# Shaping a nanobody to an SRPBCC family protein

How does a binder grip a surface where many residues offer little side chain to hold? This site on an SRPBCC family protein from Azospirillum mixes glycine-rich stretches and exposed backbone with hydrophobic residues and a helix bearing both charges. The binder is a 119-residue nanobody, numbered sequentially along its chain, as is the target. All structures here are computed, and every verdict on binding comes from a prediction of the interface, not a measurement.

Target sequence: MKAMLGVSALGALMVAATAPAMALEVREQATIKAPIEQVWKQIAPFCAIADWHPAVEGCTLRKTGGMQERDLALKGGGAIQERLVSVSAGKHRLRYTLLNGPLPVKNYSSTIRLGAVDARTTRVTWSSSFEASGASDAEARKTIAGIYTSGFEGLRKRLDSAQ

Starting nanobody: QVKLQESGGGLVQPGGSLRLSCASSVPVSSFIKMGWYRQAPGKQRELVAGINLFGYRNYADSVKGRFTISRDDAKNTVFLQMNSLTTEDTAVYYCNARRLVGDELRDYWGQGTQVTVSS

The predicted pose of the binder on its target:
Amino acid sequence: MKAMLGVSALGALMVAATAPAMALEVREQATIKAPIEQVWKQIAPFCAIADWHPAVEGCTLRKTGGMQERDLALKGGGAIQERLVSVSAGKHRLRYTLLNGPLPVKNYSSTIRLGAVDARTTRVTWSSSFEASGASDAEARKTIAGIYTSGFEGLRKRLDSAQ
Amino acid sequence: QVKLQESGGGLVQPGGSLRLSCASSVPVSSFIKMGWYRQAPGKQRELVAGINLFGYRNYADSVKGRFTISRDDAKNTVFLQMNSLTTEDTAVYYCNARRLVGDELRDYWGQGTQVTVSS
């Protein structure tokens, strides 16, 4: 009497993997033909974006609970409200978060950072993390990337020395 | 070269629907805004619907609740869904887009597509 243990086809246990955090990331870079301190002077004031981003109509500063915020009026209508997280002149880094606006994102945070390529050329990196909202992941990424690349064209217009 | 090409116009009965498309030869995310204008015979061209780089949508009062503008970045296309059409919506519909080129904001226009609403 020998019981032959047949191979039980234990169906693969489907371990329910928790969905990964749904944060998306966008990172865009451009070079500006200007010294890093000249570029920093243009970017660091929180409302200066209205001077260089071609899609921004205007900007107003506001303090709420001791925190610096900006209200952006947008060309074509609508507004964006954002809060300054930190500014580091030594690191040439500006960080901010989105409070409200028509963007297809939520939980949005962003960094603009400069690096010197050489004495006359600056690399600008504009990056963010967020979740898509009211659009697919791909559409949200492309919308945010387009905002950054349009901004880089505006910065080049204002700052490129070969212009 | 930026090129905008409208399609989807035609003849439709009152109460019907049409969907206009505006295909762009460049990424639609490169425009700070896009929109639809229309011009009826003997009238000035008027804004119908707009969508900006940030996703904000605006509509002429005469089309609110009936027309919807949308943007599909993957297809490089902007759409106008037109529902509950009336004879007063009869016009040539033009796609428009604006972006920074060099030192200037430039407008681009399609050639137009005819929409005719009649019994």

Each variant is made from, and compared with, the best design so far, called the parent.

## Asn52→Tyr

Does Asn52→Tyr in the binder's CDR2 weaken or strengthen binding? It weakens predicted binding sharply. The parent's Asn52 hydrogen-bonds to the backbone of target Lys75 and Gly77, while the variant cannot be placed reliably. A bulky ring probably cannot reproduce the small amide's close approach.

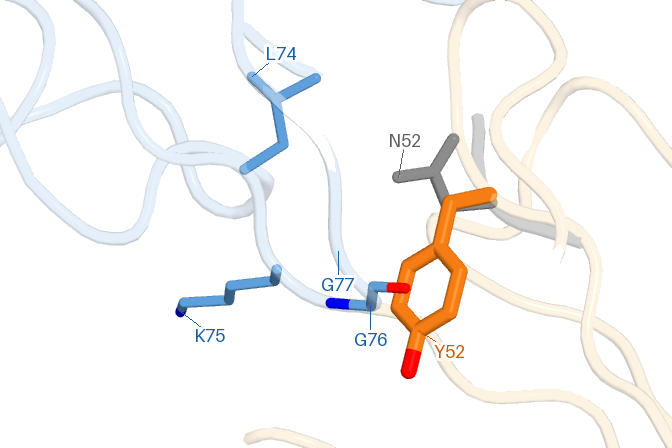
Asn52→Tyr laid onto the parent's pose near target Lys75 to Gly77, with the old side chain gray, the new one orange and target residues blue. Throughout, dashed lines are the polar contacts of just the one model drawn; the description keeps to bonds found in a majority of the models.

## Leu53→Gln

Does Leu53→Gln in CDR2 strengthen binding? No, predicted binding gets much weaker. Leucine rests against target Gly146 and Ile147 on the helix, and glutamine yields no trustworthy pose. A polar amide seems a poor match for this nonpolar patch.

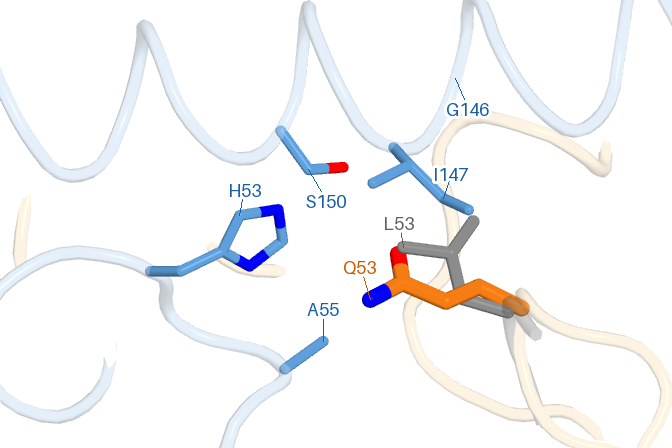
Leu53→Gln laid onto the parent's pose near target Gly146 and Ile147.

## Leu53→Phe

Is Leu53→Phe likely to hurt the interaction? Yes, the prediction is far worse. Phenylalanine is hydrophobic too, yet the model finds no dependable placement. The patch at target Gly146 and Ile147 apparently selects for leucine's size and shape as well as its chemistry.

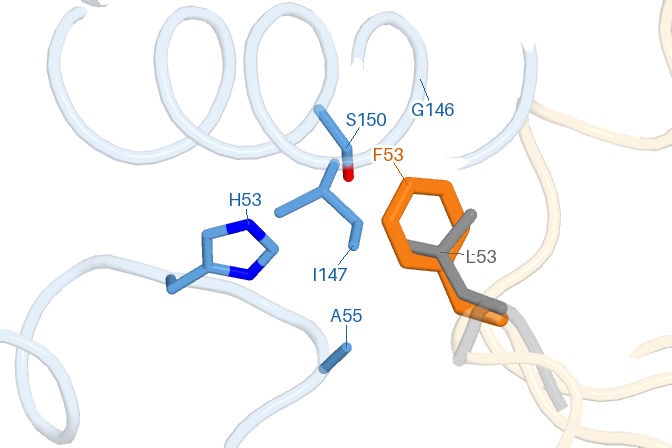
Leu53→Phe with target Ala55, Gly146 and Ile147.

## Tyr56→Glu

Does Tyr56→Glu in CDR2 weaken or strengthen binding? It is predicted to weaken it greatly. Tyrosine lies against target Gly77, Gly78 and Pro102, whereas the glutamate variant has no convincing pose. Glycines leave room for a flat ring to lie along the backbone, a role that a flexible, charged side chain probably fills badly.

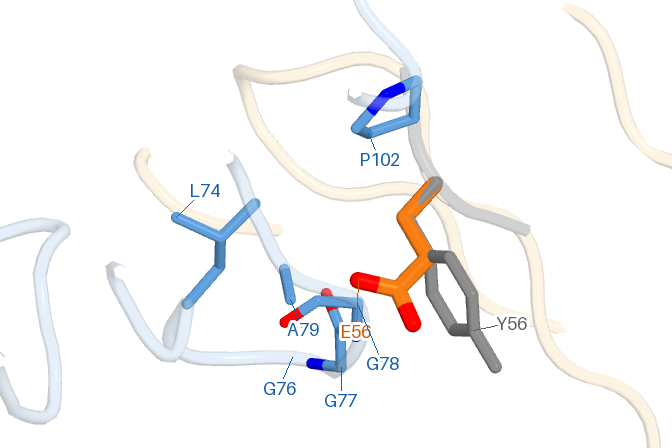
Tyr56→Glu laid onto the parent's pose near target Gly77, Gly78 and Pro102.

## Lys33→Leu

Does Lys33→Leu in CDR1 strengthen binding? Yes, predicted binding improves greatly, and this variant becomes the parent. Lysine only grazes target Gly76, and leucine grazes Lys75 and Gly76, while binder Leu53 gains contact with target Ala55. These small shifts hardly explain the gain, though removing a positive charge near target Lys75 may contribute.

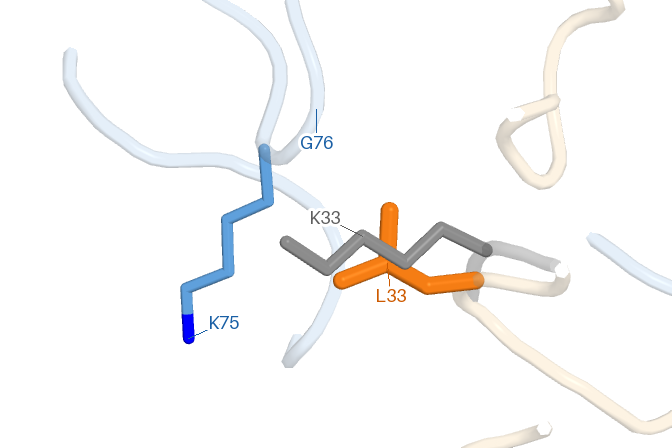
Lys33→Leu with target Lys75 and Gly76.

## Val101→Arg

Is Val101→Arg in CDR3 likely to hurt the interaction? No, it is predicted to help, and it is carried forward. Valine has no lasting contact, while arginine brushes target Glu153. Binder Asp72 also loses its like-charge proximity to target Glu139. Better electrostatics is a plausible reason, although the arginine shows no salt bridge.

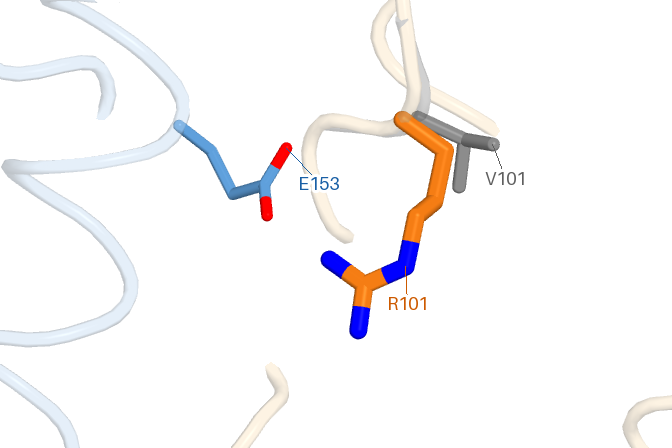
Val101→Arg with target Glu153.

## Tyr56→Ile

Does Tyr56→Ile weaken or strengthen binding? It weakens it substantially in the prediction. Isoleucine still meets target Gly77, Gly78 and Pro102. Nearby, binder Asn52 gains contact with target Gly76, and binder Leu53 loses target Ala55. Taken with the glutamate result, this suggests that tyrosine's broad ring matters more than simply reaching the same neighbors.

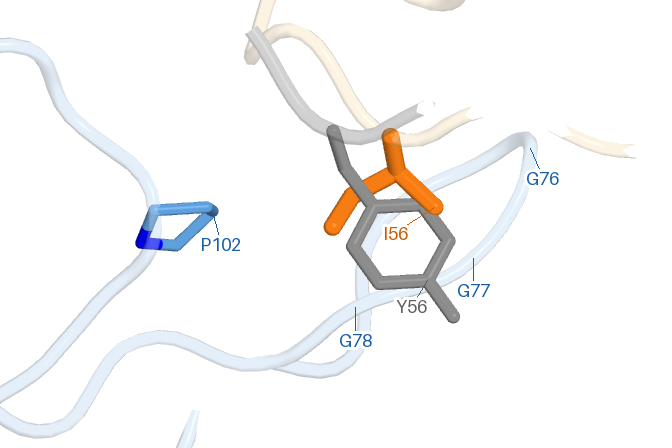
Tyr56→Ile with target Gly77, Gly78 and Pro102.

## Asn52→Arg

Does Asn52→Arg strengthen binding? No, modelled binding falls steeply. Arginine can donate hydrogen bonds, but the model settles on no reliable pose. Like tyrosine, it is probably too large to take over asparagine's bonds to the backbone of target Lys75 and Gly77.

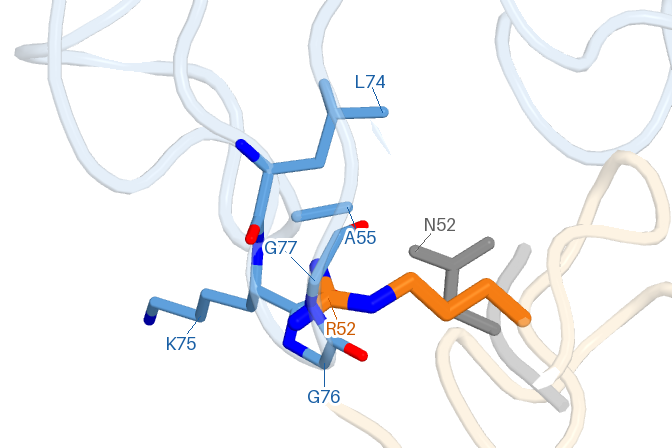
Asn52→Arg laid onto the parent's pose near target Lys75 to Gly77.

## Gly55→Leu, Asp103→Gly and Leu105→Ala

Are Gly55→Leu in CDR2, with Asp103→Gly and Leu105→Ala in CDR3, likely to hurt the interaction? No, together they are predicted to help, and all three enter the parent. Binder Gly55 only skims target Pro102, whereas leucine nestles against target Pro104 and Thr143. Binder position 103 gives up a backbone hydrogen bond to target Lys157 for a faint touch, and position 105 loses its marginal contact with target Lys75.

Elsewhere, binder Gly102 gains a backbone hydrogen bond to target Glu153, and binder Leu53 loses target Gly146. The added packing and new bond may outweigh the losses, but no single mutation can take the credit.

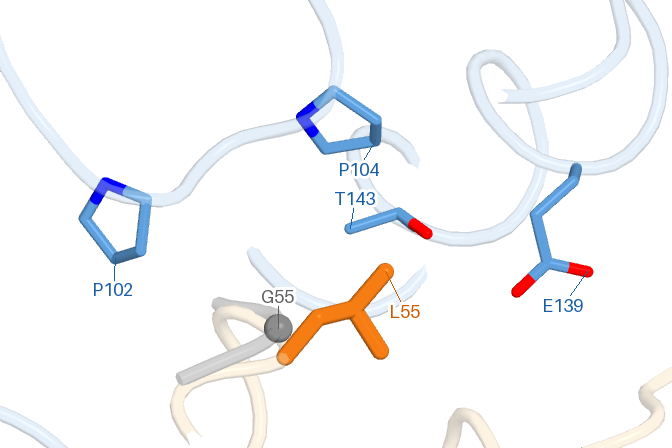
Gly55→Leu with target Pro102, Pro104 and Thr143.

## Gly102→Asp

Does Gly102→Asp in CDR3 weaken or strengthen binding? Neither; predicted binding is about steady, and the parent stays. The backbone hydrogen bond to target Glu153 survives. Aspartate puts a negative charge near that glutamate, at no evident cost.

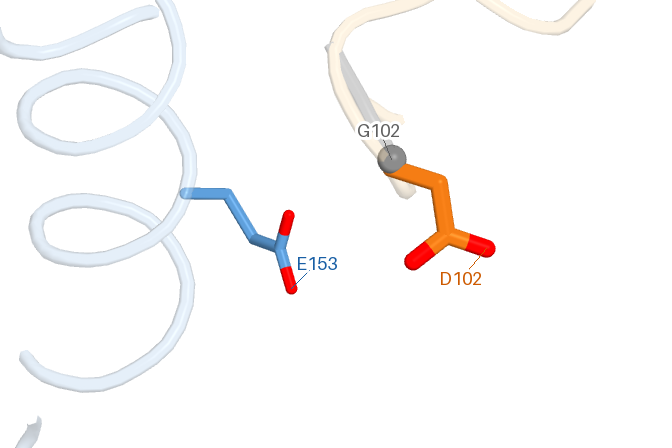
Gly102→Asp with target Glu153.

## Ile32→Ala

Does Ile32→Ala in CDR1 strengthen binding? No, it is expected to be far weaker. Isoleucine presses against target Pro54 and Ala55, while alanine keeps no stable contact. Binder Leu100 also loses target Glu153 and Lys157, and binder Gly102 loses its hydrogen bond. Binder Asp73 gains one to target Thr143, which does not compensate. Isoleucine's bulk may help hold CDR3 in place.

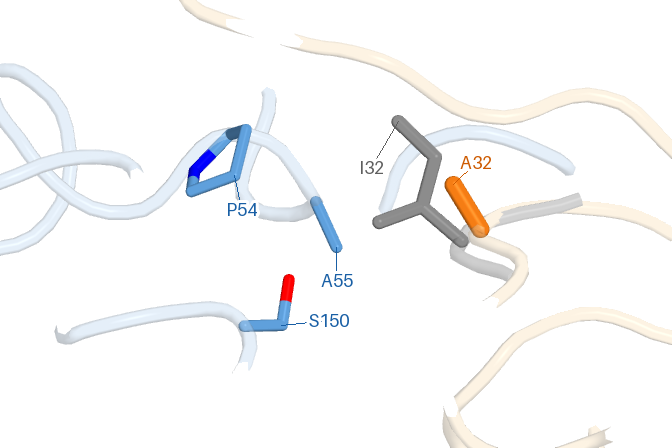
Ile32→Ala with target Pro54 and Ala55.

## Gly102→Gln

Is Gly102→Gln likely to hurt the interaction? No, the predicted interaction stays about the same, so the parent keeps glycine. Glutamine, like aspartate, preserves the bond to target Glu153. That bond uses the binder's backbone, which probably explains the tolerance for different side chains.

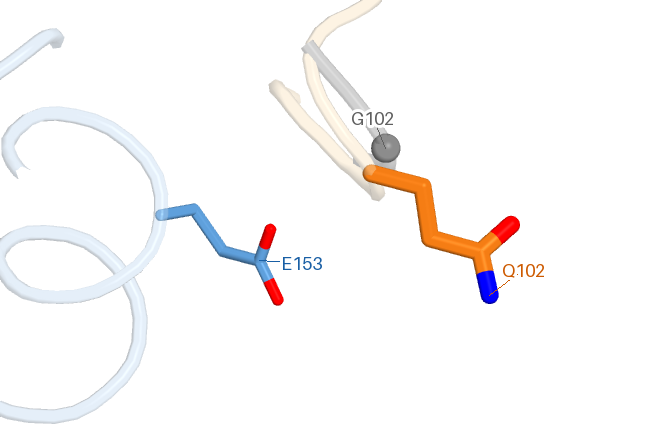
Gly102→Gln with target Glu153.

## Phe54→Ile

Does Phe54→Ile in CDR2 weaken or strengthen binding? It weakens predicted binding. Phenylalanine sits among target Ala55, Leu74, Ile80, Leu103 and Ile147. Isoleucine retains most of these but exchanges target Ala55 for Pro102, and binder Leu55 loses target Pro104. The smaller side chain seems to fill this hydrophobic pocket less completely.

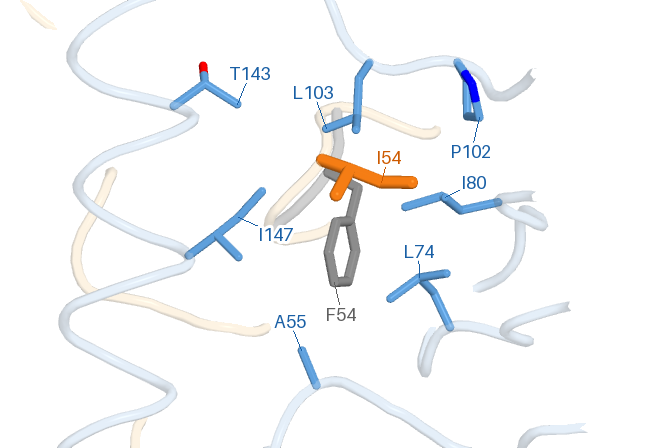
Phe54→Ile with target Ala55, Leu74, Ile80, Pro102, Leu103 and Ile147.

## Ser30→Leu, Leu53→Ser and Leu100→Asn

Do Ser30→Leu in CDR1, Leu53→Ser in CDR2 and Leu100→Asn in CDR3 strengthen binding? No, the prediction is much weaker. Binder position 30 stays peripheral, brushing target Thr149 as well as Ser150. Binder Ser53 only skims target Ala55, Thr143 and Ile147, where leucine sits firmly against Ala55 and Ile147. Binder Asn100 keeps target Pro54 but loses Glu153 and Lys157.

Binder Arg99 gains a salt bridge to target Glu153, while binder Gly102 loses its bond there. Lost hydrophobic packing is a likely cause, though the mutations cannot be judged separately.

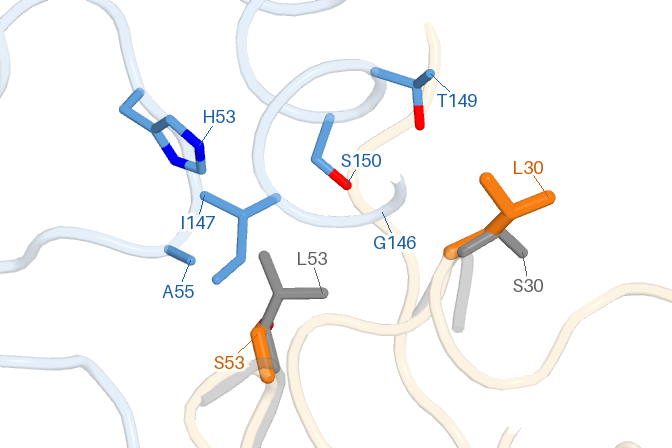
Leu53→Ser and Ser30→Leu with target Ala55, Ile147, Thr149 and Ser150.

## Ser30→Glu, Leu33→Ala and Leu100→Met

Are Ser30→Glu, Leu33→Ala and Leu100→Met likely to hurt the interaction? Yes, they are predicted to hurt it badly. Binder Glu30, like serine, just grazes target Ser150. Binder Ala33 loses leucine's light touch on target Lys75 and Gly76, and binder Met100 keeps target Pro54 and Glu153 but not Lys157. Binder Ser29 gains target Lys142, while binder Ile32 loses target Pro54. Packing may loosen in several places, and no one mutation can be blamed.

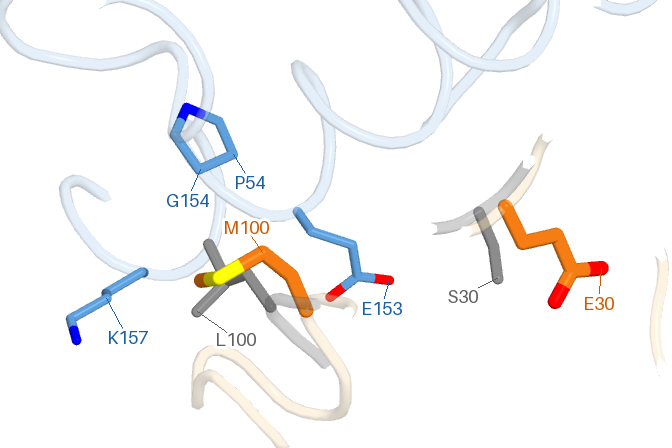
Leu100→Met and Ser30→Glu with target Pro54, Glu153 and Lys157.

## What the target wants

The best design carries Lys33→Leu, Gly55→Leu, Val101→Arg, Asp103→Gly and Leu105→Ala. Its interface is modelled with confidence, and its predicted binding is far better than the starting nanobody's.

Final nanobody: QVKLQESGGGLVQPGGSLRLSCASSVPVSSFILMGWYRQAPGKQRELVAGINLFLYRNYADSVKGRFTISRDDAKNTVFLQMNSLTTEDTAVYYCNARRLRGGEARDYWGQGTQVTVSS

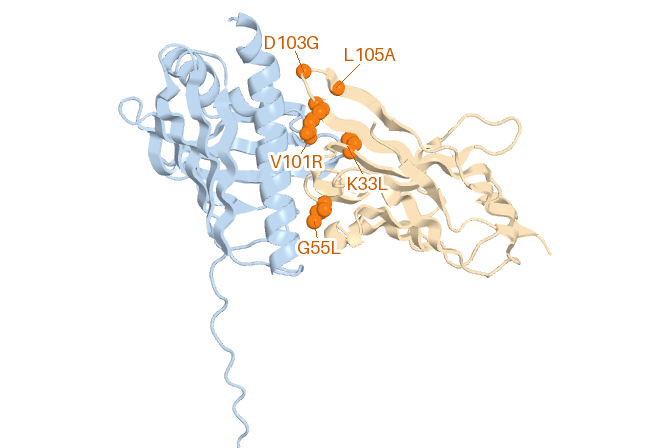
The final complex, with the target pale blue, the binder pale orange and side chains that differ from the start as orange spheres.

The predictions favor a closely fitted CDR2: a small amide at binder position 52 for the target's exposed backbone, leucine at 53 against target Ala55 and Ile147, and aromatic rings at 54 in the hydrophobic pocket and at 56 over the glycines. Binder Ile32 supplies hydrophobic bulk against target Pro54 and Ala55.

At the edges, they prefer leucine to lysine at binder position 33 and arginine to valine at 101, while 102 accepts varied side chains as its backbone bonds to target Glu153. Binder Leu55 and Leu100 also appear useful, though each is changed only alongside other mutations. The predictions advise against enlarging binder position 52, making 53 polar or aromatic, trimming 32, or giving up either aromatic ring.